User: The target is a response regulatory domain-containing protein from unclassified Planctomycetota.

Target sequence: MVSEQKRILAVDDNGAMLKVVRFTLERAGFHVTTARNGREAWDLLQREDFDLVLTDYQMPEMTGETLSRRMREVERLRDVPIIILSAKGLEINLDRLLAELKIHEIVLKPFSPSGLVATVEACLDKEARVV

Starting nanobody: QVQLQESGGGLVQAGDSLRLSCAASGRTSAIATMGWFRQAPGKEREFVAASSGGTYYADSVKGRFTISRNNAKNTVYLQMNSLKPEDTAVYYCVASYQYLYDGVGYSILYRYWGQGTQVTVSS

Modelled complex:
């Protein structure tokens, strides 16, 4: 166990955004697998292990919320960290939604690349949120 | 991780000024947003001000409070002028690795919180 590369699943229906996220996180030393929608992400989650899921909130067919809910219902996936990317601030009741789904962070777009890396690293280190 | 330490609170009279400081330590180079929330007894935490690429203020403090930041010292300041009894609260320093834009008022978006400093304004 000299070296362990953390594996991240990045989910976004916007291909350009996926390229930016992938580039940013791969340069930081992470292994990144991408999915263009929640169904593809769910299929990957059934076949592979990931240390963290980074998912867009609004996606066709299966939203980031629905994907997160499914993950929390499966024992193997229940504690996998989830970061939600959002193009806009927050809807009413997001505090409640985050508590129910154990979302680790919400990141607003456009994001700071160094901020995204720091956020992912904090979530992988299982840092407690102080609120 | 980031640790935040507030200072500068105290007891003052209505109309007085106070300056709060918050020093960040740890992984400070990744911090994009620093700011302040406050919580009065029996009330929910509320946004006061943030430095997040620009400066943002709650309507209740605009024109009276000024946020500023010294990046070399990883410190954010809150200059509070014309204090009123309704400003009485515990003031919390907050930080995020992300720019929050018009989302600065959502407490859930701040990963790091200080322990708070009491500001009491007597009439």
């Amino acid at each position: 166990m000299v070296s362990e590369q953390k594996r991240i699943l990045a989910v976004d229906d916007n291909g350009a955004m996926l390229k930016v996220v992938r580039f940013t996180l791969e340069r930081a030393g992470f292994h990144v697998t991408t999915a263009r929608n929640g169904r593809e992400a769910w299929d990957l989650l059934q076949r592979e292990d990931f240390d963290l899921v980074l998912t867009d909130y609004q996606m066709p067919e299966m939203t980031g919320e629905t994907l997160s809910r499914r993950m929390r219902e499966v024992e193997r996936l229940r504690d996998v960290p989830i970061i939600i990317l959002s193009a806009k601030g927050l809807e009413i009741n997001l505090d409640r939604l985050l508590a129910e789904l154990k979302i680790h962070e919400i990141v607003l777009k456009p994001f700071s690349p160094s901020g995204l890396v720091a956020t992912v690293e904090a979530c992988l280190d299982k840092e407690a949120r102080v609120v | 991780q980031v640790q935040l330490q507030e200072s500068g609170g105290g007891l003052v009279q209505a109309g007085d000024s106070l300056r709060l400081s918050c020093a960040a330590s740890g992984r400070t180079s990744a911090i994009a947003t620093m700011g302040w929330f406050r919580q009065a007894p029996g009330k929910e935490r509320e946004f006061v001000a943030a430095s997040s690429g620009g400066t943002y203020y709650a309507d209740s403090v605009k024109g009276r409070f000024t946020i500023s930041r010294n990046n070399a010292k990883n410190t954010v300041y809150l200059q509070m002028n014309s204090l009123k009894p309704e400003d009485t609260a515990v003031y919390y320093c907050v930080a995020s690795y992300q720019y929050l834009y018009d989302g600065v008022g959502y407490s859930i978006l701040y990963r790091y919180w200080g322990q708070g400093t009491q500001v009491t304004v007597s009439s």

Reply: Every structure and binding outcome here is predicted rather than measured.

User: What does Q98N do in the binder's CDR3?

Reply: It ranks better and becomes the current lead. Both side chains rest against target V107, but the shorter amide trades a hydrogen bond with the G115 backbone for one with T119. Its reach may suit this helix better.

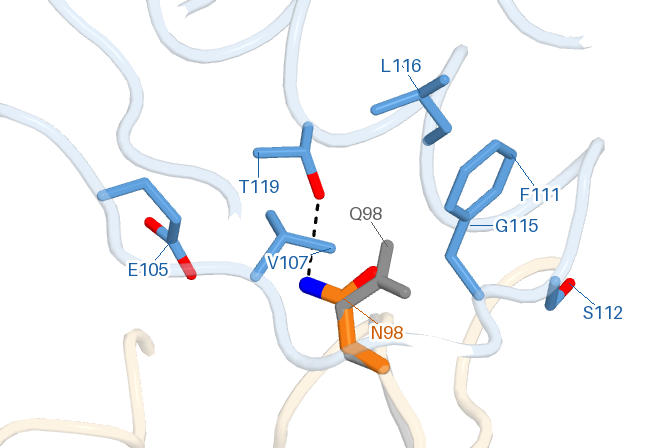
Q98N near target V107, G115 and T119, with the old side chain gray, the new one orange and target residues blue. Throughout, dashed lines are the polar contacts of just the one model drawn; the discussion ignores those that don't recur across predictions.

User: What about adding G103N?

Reply: The modelled interaction gets weaker, so glycine stays. It only grazes target L90 and L108, while asparagine lies against E91 and hydrogen-bonds to it. A polar group may be a poor match beside those leucines.

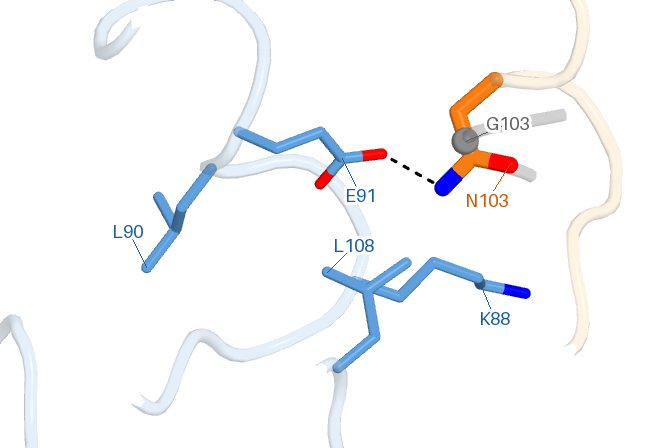
G103N near target L90, E91 and L108.

User: And Y101F?

Reply: This variant ranks worse. The ring still meets target K88 and P110, but without the hydroxyl, the hydrogen bond to P110's backbone goes, a likely cause. Contact with target L108 also disappears, and binder Y99 leaves target S112.

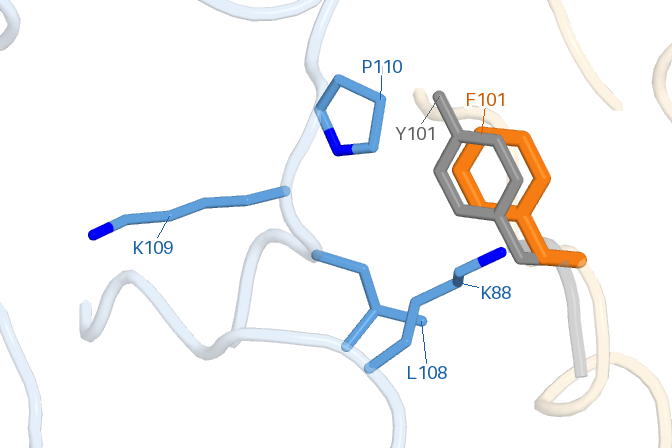
Y101F beside target K88, L108 and P110.

User: How does R111H fare?

Reply: It ranks far worse. Arginine forms a salt bridge with target E105, hydrogen-bonds to the H104 backbone and touches A122. With histidine, the binder cannot be placed reliably. A shorter, mostly neutral side chain probably cannot replace those links.

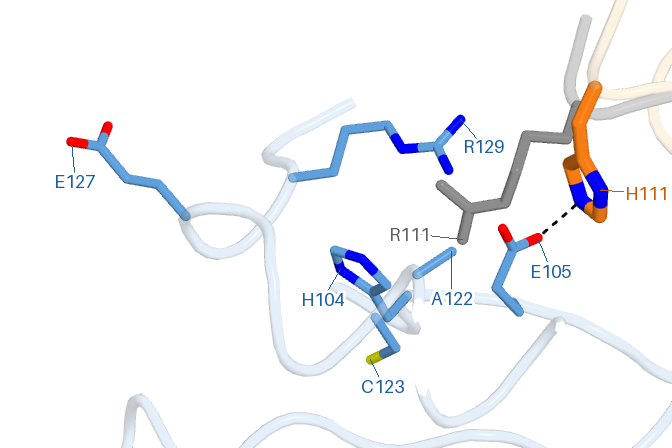
R111H with target H104, E105 and A122.

User: What happens with R27F in CDR1?

Reply: The modelled interaction weakens. Arginine leans on target A118 and pairs with E121, whereas phenylalanine finds no lasting partner. Binder Y99 also loses target S112. The charge pair seems worth keeping.

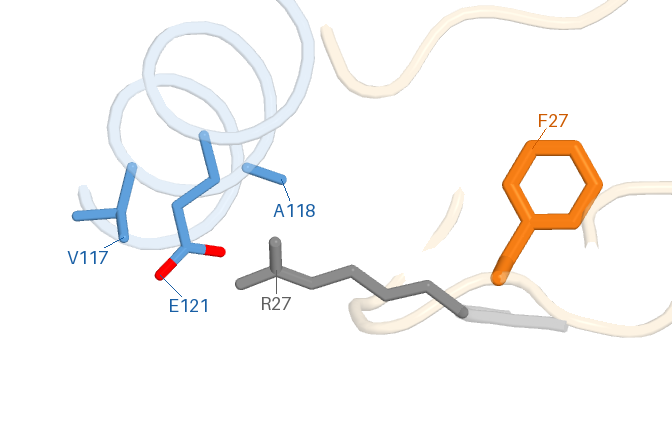
R27F near target A118 and E121.

User: Back in CDR3, what about Y97W?

Reply: It ranks far worse. Tyrosine lies against target G115 and A118, small helix residues that leave room for a ring. The tryptophan variant has no dependable bound arrangement, so excess bulk is only a guess.

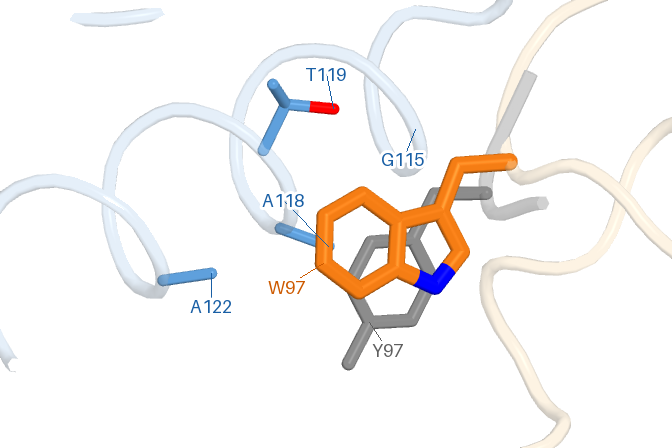
Y97W beside target G115 and A118.

User: And Y97A?

Reply: That also ranks far worse, again with no trustworthy placement. Alanine removes the ring that covers target G115 and A118. Together, the two swaps suggest that this spot needs a side chain close to tyrosine's size.

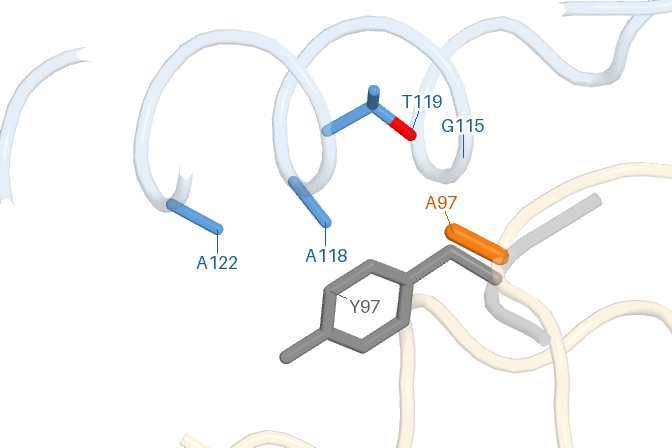
Y97A beside target G115 and A118.

User: What does L109I do?

Reply: The modelled interaction gets weaker. Leucine contacts target I106, while isoleucine meets L94 instead, and binder I108 picks up target D95. Both side chains are hydrophobic, so the position of the branch probably matters.

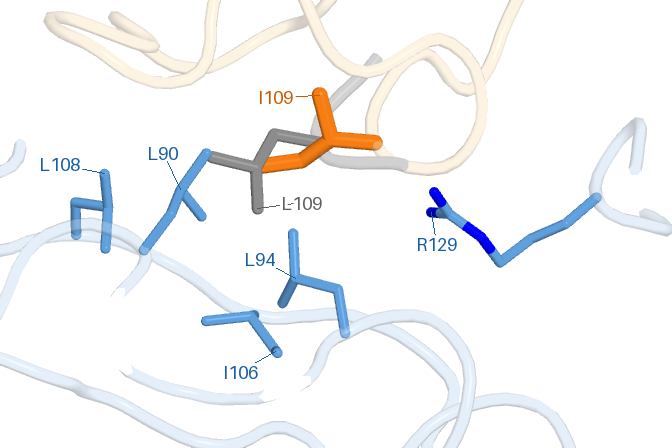
L109I near target L94 and I106.

User: How about G103M?

Reply: The modelled interaction gets stronger, making Q98N+G103M the current lead. Where glycine hardly reaches the target, methionine settles against its L94 and L108. Binder N98 gains a hydrogen bond to target E105, although binder L109 loses target I106. A flexible, nonpolar chain plausibly suits this leucine patch, which fits asparagine's poorer showing.

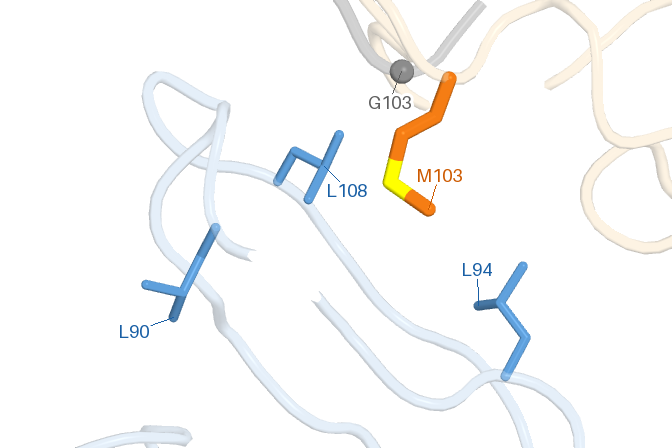
G103M among target L90, L94 and L108.

User: What comes of R27K+S96G+M103S+Y106H?

Reply: The variant ranks far worse. Binder K27 loses arginine's contacts with target A118 and E121, and G96 loses a faint touch on target E105. Binder S103 and H106 both give up target L94, with the serine only skimming L108.

Binder N98 also trades its bonds to target E105 and T119 for one to the I106 backbone. With so many losses together, no single swap can be blamed.

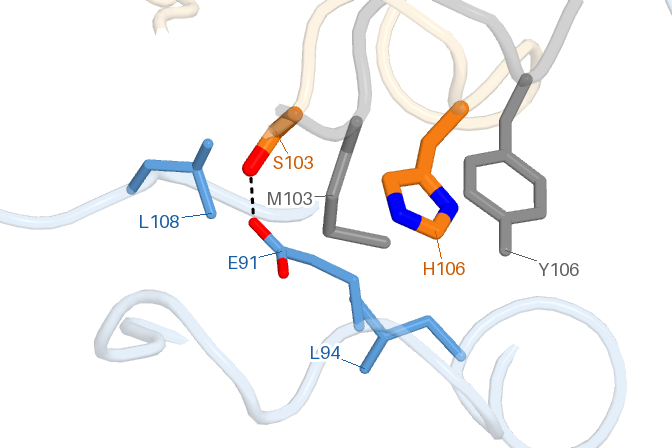
M103S+Y106H near target E91, L94 and L108.

User: And S29E+G53L+Y106R+I108A?

Reply: It ranks better, and all four swaps join the current lead. Their own contacts do not explain why. Binder position 29 still brushes target S114, position 53 in CDR2 still has no stable partner, and position 106 keeps target L94. Binder A108 loses isoleucine's packing against target L94 and L98 and its backbone bond to R129.

Elsewhere, binder Y99 gains target F111, binder Y101 gains target K109, and binder D102 hydrogen-bonds to the target's G89 backbone, while binder R111 loses its bond to target H104. CDR3 may sit more favorably overall, but no one swap earns the credit.

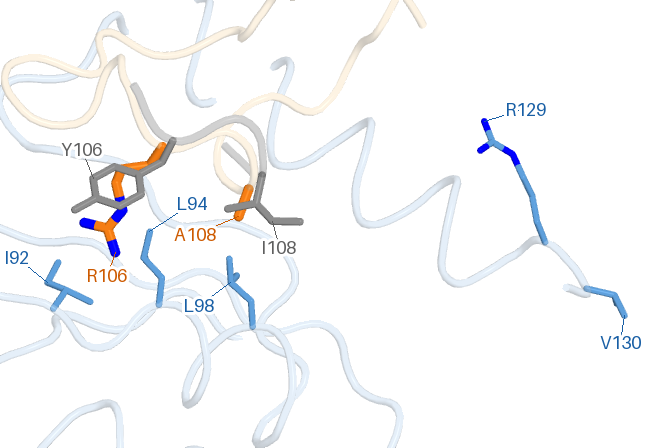
Y106R+I108A near target L94, L98 and R129.

User: What does Y99K do?

Reply: The modelled interaction becomes much weaker. Tyrosine rests on target F111 and S112, whereas lysine merely grazes L108 and P110. Binder N98 loses its bond to target T119, and binder Y101 loses target K109. This target loop seems to prefer a broad ring to a flexible, charged chain.

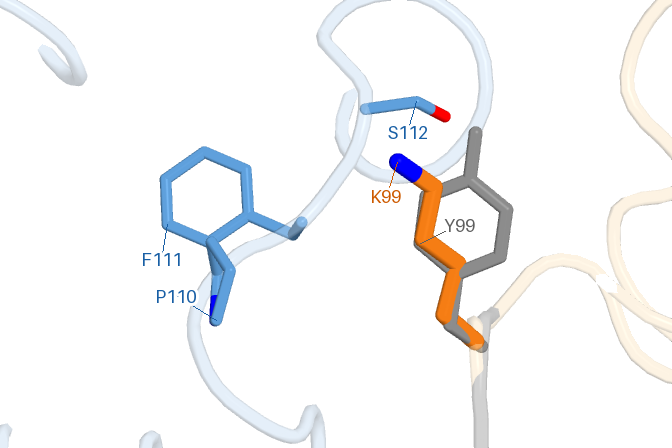
Y99K beside target P110, F111 and S112.

User: How does A30G+L100Y+D102G+M103A compare?

Reply: It ranks far worse. Binder G102 loses the bond to target G89, and binder A103 meets target G89 and L90 in place of L94 and L108. Binder position 30 stays marginal, while Y101 loses target K88 and K109.

There are gains, including a hydrogen bond from binder Y100 to target E105 and a salt bridge from binder R27 to target D125. They apparently fail to offset the losses, though the swaps' effects cannot be separated.

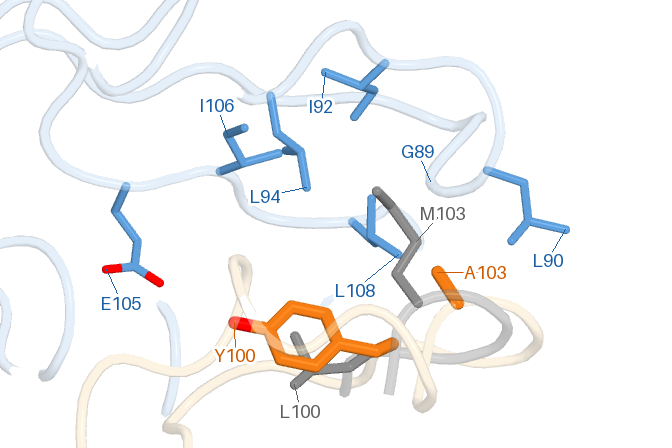
L100Y+M103A near target G89, L90, L94, E105 and L108.

User: What about Y101S?

Reply: This one ranks worse. Tyrosine spans target K88, L108, K109 and P110 and bonds to the P110 backbone, but serine holds none of these. Binder N98 also loses its bonds to target E105 and T119. Taken with Y101F, this suggests that ring and hydroxyl work together.

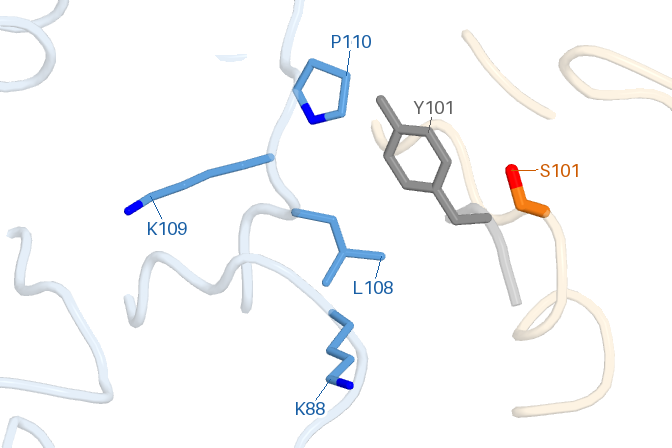
Y101S beside target K88, L108, K109 and P110.

User: And L109N?

Reply: The modelled interaction gets far weaker. In the current lead, leucine nestles against target L94 and I106, while asparagine only brushes R129. The two are similar in size, so lost hydrophobic packing is the likely cause.

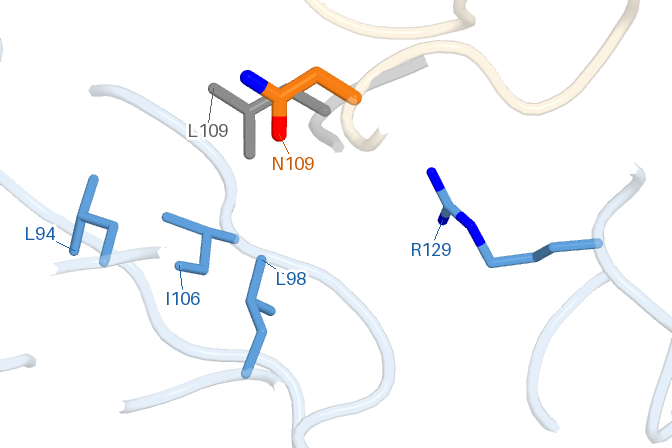
L109N near target L94, I106 and R129.

User: What happens with A30D+Y97F+L109F+Y112Q?

Reply: It ranks far worse, which the swapped residues' contacts do little to explain. Binder D30 now rests on target A118, binder F97 keeps target G115 and A118, and binder F109 adds target L108 to leucine's partners. Binder Q112 loses only a slight touch on target A122.

However, binder N98, Y99 and Y101 lose target E105, F111 and K109, respectively, hinting at a shifted loop.

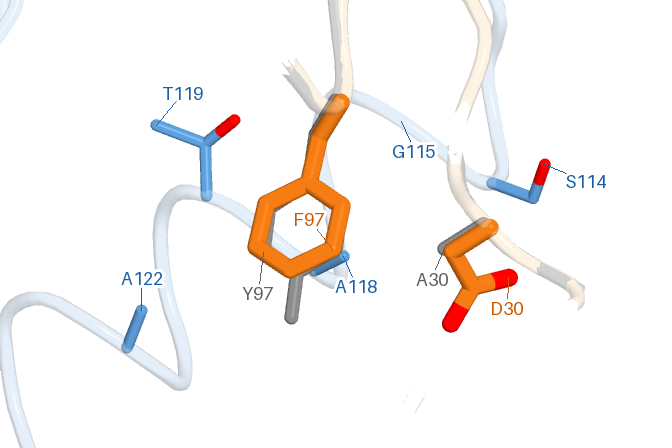
A30D+Y97F near target S114, G115 and A118.

User: How about R27Y+Y97F+D102Q+R106N?

Reply: It ranks far worse, and the predictions settle on no reliable complex. In the current lead, these binder positions supply the salt bridge to target E121, packing against G115 and A118, the bond to G89 and contact with L94. Which swap does the harm is unknown. Y97F appears in both this variant and the previous one, but never alone.

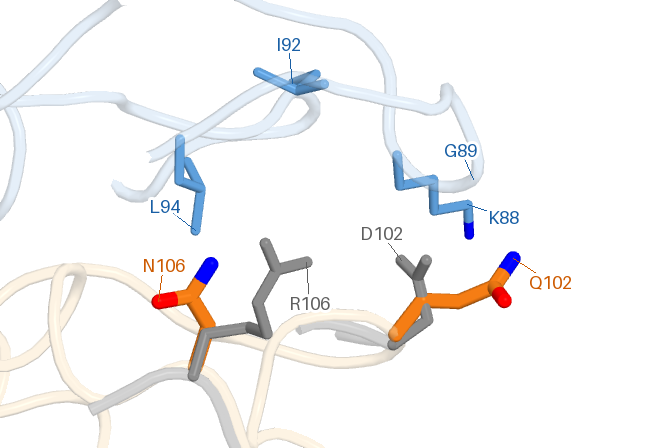
D102Q+R106N, with the variant laid onto the earlier design's pose, near target G89 and L94.

User: Which design is best overall, and what does this target want?

Reply: The best carries S29E+G53L+Q98N+G103M+Y106R+I108A. It ranks far better than the start, and its interface is confidently predicted.

Final sequence: QVQLQESGGGLVQAGDSLRLSCAASGRTEAIATMGWFRQAPGKEREFVAASSLGTYYADSVKGRFTISRNNAKNTVYLQMNSLKPEDTAVYYCVASYNYLYDMVGRSALYRYWGQGTQVTVSS

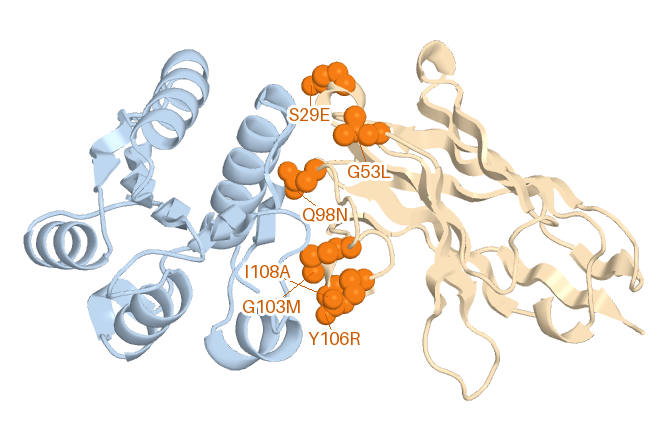
The final complex, with the target pale blue, the binder pale orange and side chains that differ from the start as orange spheres.

The predictions favor an interface carried mainly by CDR3, with tyrosines at three sites: binder Y97 on target G115 and A118, binder Y99 on target F111 and S112, and binder Y101 bonded to the target's P110 backbone. They also favor well-fitted nonpolar chains, M103 and L109, against the target's L94, I106 and L108 patch.

Around that packing, they favor binder R27 and R111 opposite target E121 and E105, and a short amide at binder 98 reaching target E105 and T119. Binder D102 and R106 add contacts whose separate value is untested.

They disfavor replacing R27 or R111 with rings, greatly resizing Y97, putting lysine at 99, removing Y101's ring or hydroxyl, moving L109's branch, or making 103 or 109 polar. An extra hydrogen bond alone does not ensure stronger predicted binding.